The target was a DDE superfamily endonuclease from Bacteroidota.

Target sequence: MYFQDEARFGMMTHTGKHLTACGIKPIVKYQHIFKTTYLYGSYSPINGNSFVWEINGVDTTVFEAYLENFSKYKPQEFKIVIIDNAGFHSTKNINVPENIYLLRIPPYTPELNPCEQVWQYIKNRFKNQRFKSMQELKQWLHQIVKDMGKQTIKSITGNHHYVNAFITTFNS

Starting minibinder, the first baseline: MTHDFGLNPDDPGQRREDPAATFASLAMAGDLYNAWRANGHPPDIRREAVELLESLLRILEKYPQYRDDAELARHILRMLQ

Predicted complex (target, then binder):
Amino acid sequence: MYFQDEARFGMMTHTGKHLTACGIKPIVKYQHIFKTTYLYGSYSPINGNSFVWEINGVDTTVFEAYLENFSKYKPQEFKIVIIDNAGFHSTKNINVPENIYLLRIPPYTPELNPCEQVWQYIKNRFKNQRFKSMQELKQWLHQIVKDMGKQTIKSITGNHHYVNAFITTFNS
Amino acid sequence: MTHDFGLNPDDPGQRREDPAATFASLAMAGDLYNAWRANGHPPDIRREAVELLESLLRILEKYPQYRDDAELARHILRMLQ
Repeated sequence: MYFQDEARFGMMTHTGKHLTACGIKPIVKYQHIFKTTYLYGSYSPINGNSFVWEINGVDTTVFEAYLENFSKYKPQEFKIVIIDNAGFHSTKNINVPENIYLLRIPPYTPELNPCEQVWQYIKNRFKNQRFKSMQELKQWLHQIVKDMGKQTIKSITGNHHYVNAFITTFNS
Repeated sequence: MTHDFGLNPDDPGQRREDPAATFASLAMAGDLYNAWRANGHPPDIRREAVELLESLLRILEKYPQYRDDAELARHILRMLQ
């Protein structure tokens, strides 16, 4: 089983432009452009397996592309992917690969999604960074995700509700 | 029949199924299937997965709002055959 969520990461960027008109002095402008990207992450609290994708977009089309790529990660695995019902996740006509099932969190079970703790782990380190470009920001995200091994993911995402249910199933 | 109990019964001292634990157990049924498939179809894991899924179906089928979850449980049972 996997818990899935998205997190937003952004920075202010500066673009220098030379604005030149015939017969006028060149004008140099700095434009402050806030740029963003997202992590789409699926994390297993059981075995620490994860599939994380960096892309700028949060809509059903991007999510379907994410799921198609996730279906190719361990393609023999039947993936139960636990999601919330917020935003584009509430769309009923999501194209889902045959080895993936979207299991929606019940309305009366808050705080069951451990992805918040994964995002806190990344964002606590992200806030201490200064990036010169979006490329540098994206490379940093790719590196921290690569450095988060199975043991780290298990440690962050360990939720006793799911662990206890797993233990009870194997011990009964 | 029409079973629309959006309200719990007036019995605060009685046990009812924990929705979080039932939901977690359904998600784990998929993990049992994956373990069964990856380890050469051991009959003890299959038996445990089937018993879990049949127990879950008895709970999920009581509540019309869990129809899709019940279909997931049936789908996993079909894959275990």

All structures and binding outcomes described here were computed, not measured.

## Candidate 1: A27D and N34H

In binder helix 1, A27 rested against target M1, while N34 contacted target E77 and F78 and hydrogen-bonded to the F78 backbone. With A27D and N34H, predicted binding was far looser than the baseline's. No reliable complex could be modelled. A charge beside a methionine or loss of the asparagine's hydrogen bond may have been responsible.

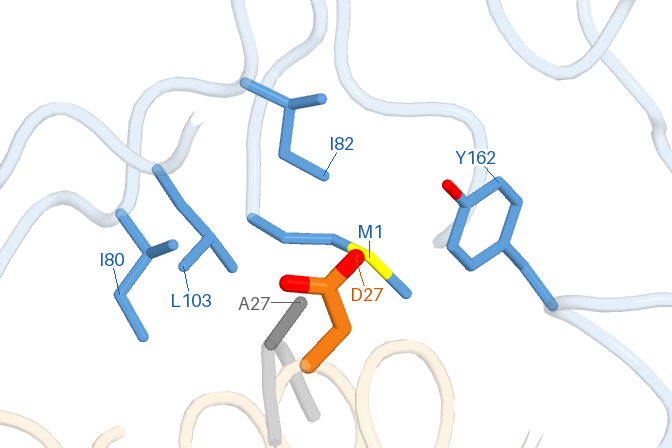
A27D overlaid on the baseline pose, with the old side chain gray, the new one orange, and target M1, I80, I82, L103 and Y162 blue. In every panel, a dashed line is a polar contact in that particular model; the description keeps to bonds found in a majority of the models.

## Candidate 2: Y33T and D68R

Binder Y33, in helix 1, lay against target F78, and the backbone of D68, in helix 3, hydrogen-bonded to target Y101. Carrying Y33T and D68R, the binder was predicted to bind far worse than the baseline. Its placement was too uncertain to assign contacts. Threonine probably covered F78 less well than an aromatic ring, although the charge reversal could also have contributed.

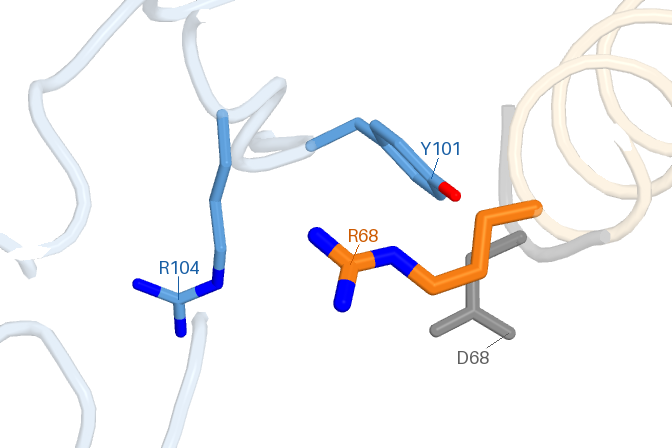
D68R with target Y101 and R104.

## Candidate 3: N34H and L72F

Binder N34 bonded to the backbone of target F78, and L72, in helix 3, sat among target F78, I80 and Y101. Relative to the baseline, N34H with L72F greatly weakened the modelled association. No dependable pose emerged. Either larger side chain might have crowded the F78 patch. N34H was shared with candidate 1, which cast suspicion on it without isolating its effect.

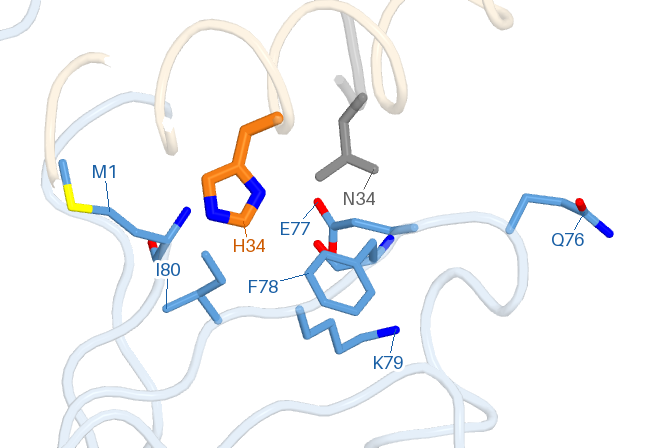
N34H overlaid on the baseline pose, near target Q76, E77 and F78.

## Candidate 4: P19T and A20L

Early in binder helix 1, P19 only grazed target T109, and A20 only grazed target L112. Our calculations indicated that P19T with A20L strongly favored complex formation, and this candidate became the baseline.

In a shifted pose, T19 met target P106 and L112, while L20 nestled against L112, H161 and Y162. Binder M1 and H3 reached target F170 and T169, respectively, although binder F23 left target P106. Fuller coverage of a largely nonpolar patch probably helped, and removing proline may have steadied the helix; the two mutations were not tested separately.

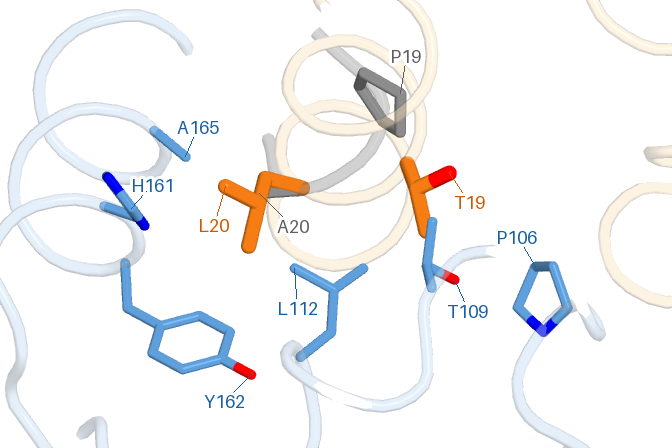
P19T and A20L near target P106, L112, H161 and Y162, with the old binder overlaid on the new pose.

## Candidate 5: A21N and R37H

In binder helix 1, A21 lay at the fringe of target A165 and T169, and R37 now only brushed target Q76. With A21N and R37H, predicted binding was on par with the baseline, which was retained. H37 hydrogen-bonded to Q76 and N21 skimmed target H161, but binder M1 and H3 lost their contacts. These gains and losses may have cancelled.

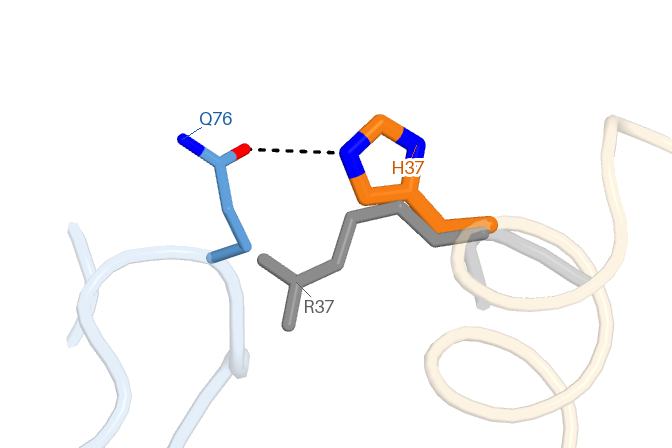
R37H beside target Q76, with the old binder overlaid on the new pose.

## Candidate 6: M1L and D68K

Binder M1, in the N-terminal loop, leaned on target F170, whereas D68 scarcely reached target L103. Carrying M1L and D68K, the binder was expected to bind worse than the baseline. L1 found no stable partner, and K68 only grazed target Y101. Binder F23 also parted from target M1, and binder H75 from Y101. Reduced nonpolar packing was a plausible cause, though neither mutation could be singled out.

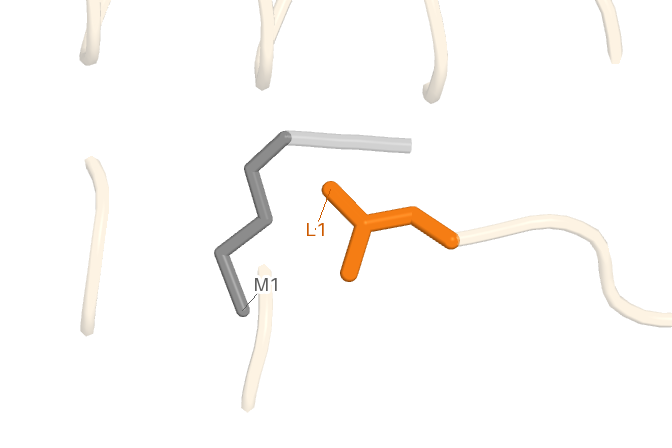
M1L, with the old binder overlaid on the new pose and no target residue near enough to draw.

## Candidate 7: T2S and A24D

Binder loop residue T2 had no lasting target contact, while A24, in helix 1, fitted against target A165 and F166. Relative to the baseline, T2S with A24D greatly weakened the predicted association.

S2 remained unengaged. The pose shifted, D24 hydrogen-bonded to target H161, and binder M1 and H3 lost their hold on target F170 and T169. The likeliest explanation was that a carboxylate, which is costly to strip of water, did not suit the alanine's nonpolar site.

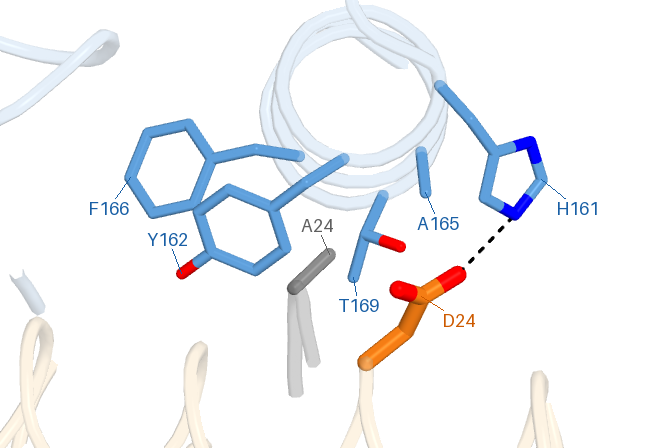
A24D with target H161, Y162, A165, F166 and T169.

## Candidate 8: F23Q

Binder F23, in helix 1, occupied a hydrophobic site formed by target M1, F3, I82 and L103. Our calculations indicated that F23Q was roughly neutral toward complex formation, and it was not adopted.

Q23 kept the L103 contact and hydrogen-bonded to target Y162 and the R104 backbone. Binder D31 and D68 also gained hydrogen bonds, while H3 and T19 lost contacts. Polar partners at the site's rim apparently helped compensate for the missing ring.

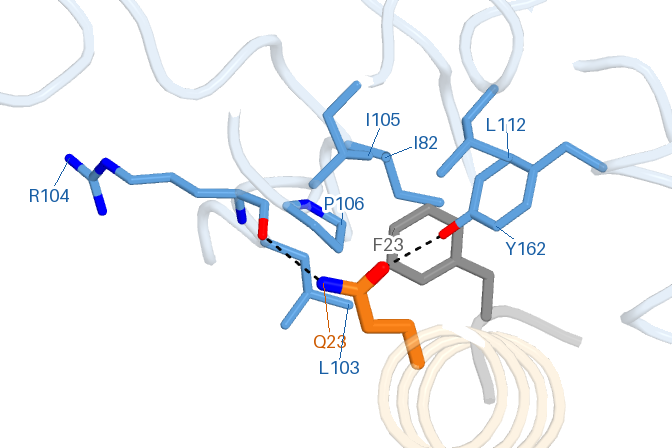
F23Q with target I82, L103, R104 and Y162.

## Candidate 9: A21R

Binder A21 made only glancing contact with target A165 and T169. With A21R, predicted binding was tighter, and the mutation joined the baseline. R21 hydrogen-bonded to target T168, and binder M28 settled against target F166, although binder H3 left target T169. Arginine's length probably let it reach a polar partner that neither alanine nor the earlier asparagine engaged.

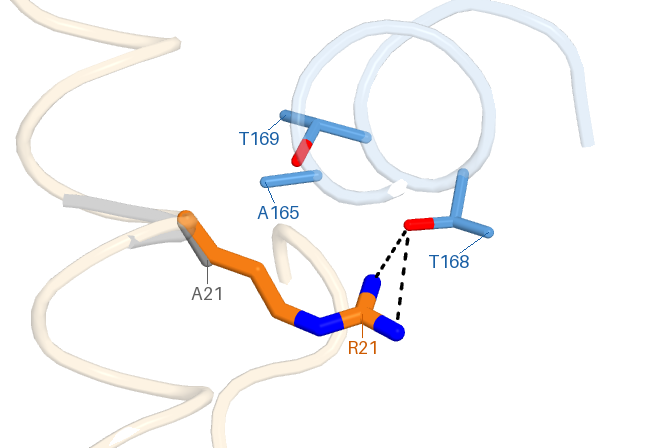
A21R with target A165, T168 and T169.

## Candidate 10: R15Y

Binder R15, early in helix 1, lay against target Y108. Carrying R15Y, the binder was predicted to bind much like the baseline, so arginine stayed. Y15 only skimmed target P106. Binder A24 gained contact with target T169, while the recent R21 and M28 contacts disappeared. The result suggested that packing against Y108 was dispensable.

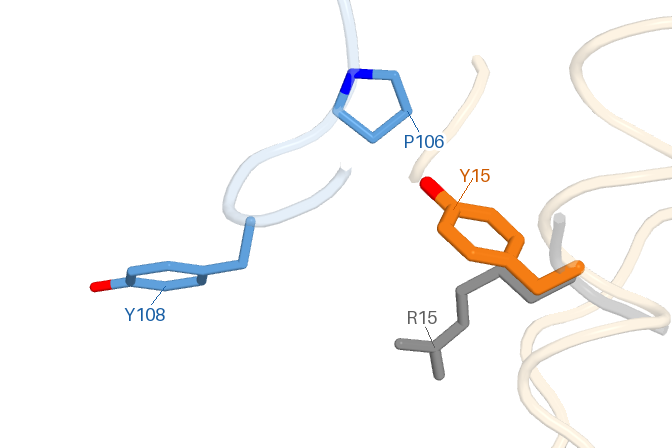
R15Y with target P106 and Y108.

## Candidate 11: R15W and R16Y

Binder R15 touched target Y108, and its neighbor R16 lay along target T109 and E111, forming a salt bridge with the latter. Relative to the baseline, R15W with R16Y sharply weakened the computed association.

W15 had no persistent contact, and Y16 touched E111 without pairing with its charge. Binder T19, L20 and R21 each lost a contact. Since position 15 had tolerated tyrosine, loss of R16 was the likelier cause, although the bulkier tryptophan could not be excluded.

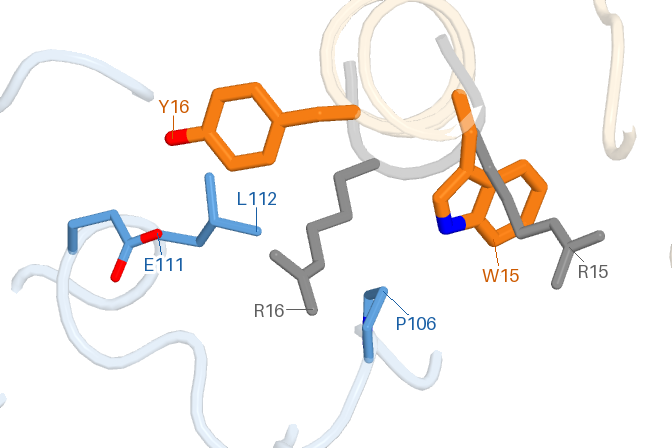
R15W and R16Y with target P106, E111 and L112, the old binder overlaid on the new pose.

## Candidate 12: A24Q and H75M

Binder A24 sat against target F166, and H75, in helix 3, contacted target F78 and Y101. Our calculations indicated that A24Q with H75M disfavored complex formation relative to the baseline.

The pose moved, leaving Q24 in marginal contact with F166 and M75 touching only F78. As with aspartate, a larger polar residue seemed to fit position 24 poorly, but losing the packing against Y101 may also have mattered.

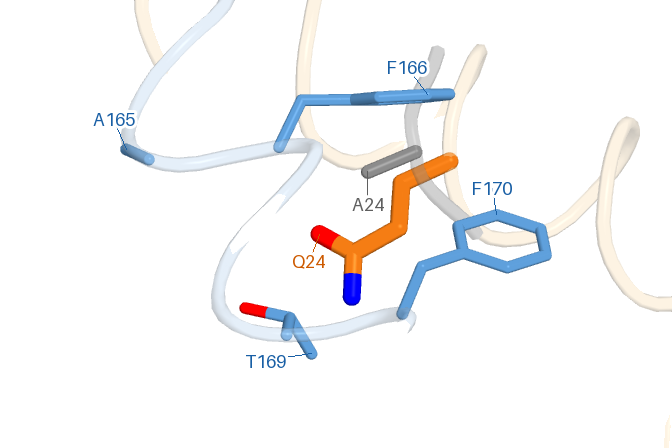
A24Q with target A165, F166, T169 and F170.

## Candidate 13: H3V and D18V

Neither binder H3, in the N-terminal loop, nor D18, in helix 1, consistently touched the target. With H3V and D18V, predicted binding was tighter, and both entered the baseline.

V3 lightly touched target T169 and F170, V18 remained unengaged, and binder L52, in helix 2, gained contact with F170. Binder R15 and R16 lost some packing, and R21 its hydrogen bond. A more nonpolar setting for F170 may have helped, but the contacts did not clearly explain the gain.

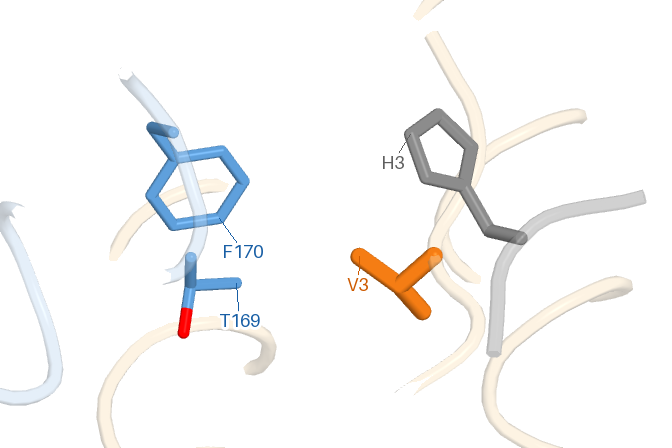
H3V with target T169 and F170.

## Candidate 14: A27G and Q81N

Binder A27 rested on target M1, while the C-terminal Q81 had no regular partner. Carrying A27G and Q81N, the binder was expected to bind about as well as the baseline, which was kept. G27 grazed target M1, I80 and Y162, N81 stayed free, and binder F23 lost contact with target F3. The alanine's methyl group appeared to contribute little.

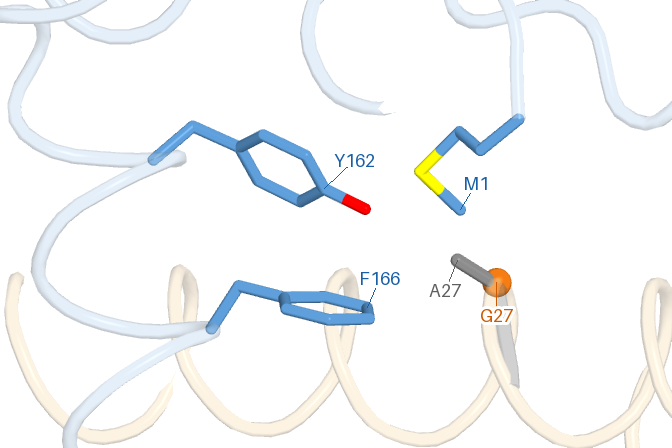
A27G with target M1, Y162 and F166.

## Candidate 15: F23R and N34E

Binder F23 was surrounded by target M1, F3, I82, L103, I105 and Y162, and N34 still bonded to the target F78 backbone. Relative to the baseline, F23R with N34E greatly weakened the predicted association.

R23 contacted target L103, P106 and Y162 and, like the tolerated glutamine, bonded to the R104 backbone. E34 lost the F78 bond and placed its negative charge beside target E77. That loss and repulsion probably hurt, as may a charge in the largely hydrophobic site at position 23.

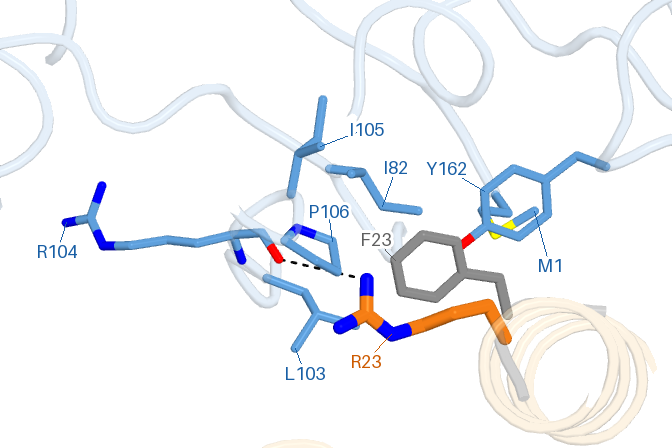
F23R with target I82, L103, R104, P106 and Y162.

## Final design and target preferences

Candidate 13 ranked best overall. It carried H3V, D18V, P19T, A20L and A21R, had a confidently modelled interface, and was predicted to bind far better than the start.

Final sequence: MTVDFGLNPDDPGQRREVTLRTFASLAMAGDLYNAWRANGHPPDIRREAVELLESLLRILEKYPQYRDDAELARHILRMLQ

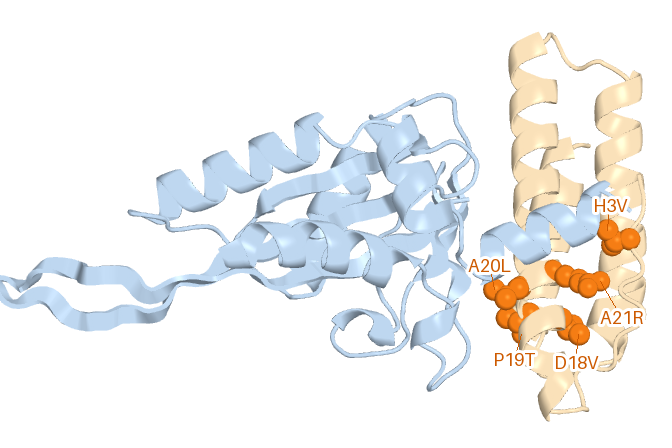
The final complex, with the target pale blue, the binder pale orange, and side chains differing from the start as orange spheres.

The predictions favored broad nonpolar coverage of three target regions. Around target P106, L112 and Y162, they preferred binder threonine at 19 together with leucine at 20, while the adjoining site accepted either phenylalanine or hydrogen-bonding glutamine at 23. Along target F166 and F170, they favored a small alanine at binder position 24, supported by hydrophobic M1, M28 and L52. Around target F78 and Y101, binder Y33, L72, H75, I76 and M79 supplied packing, and the neutral amide of N34 supplied a hydrogen bond to the target backbone.

At the binder's periphery, the predictions favored arginine at 21, probably arginine at 16, and the valine pair at 3 and 18, although contacts there were variable or absent. Mostly on the evidence of paired mutations, they argued against acidic residues at 24, 27 or 34, glutamine at 24, and substitutions that crowded or uncovered target F78.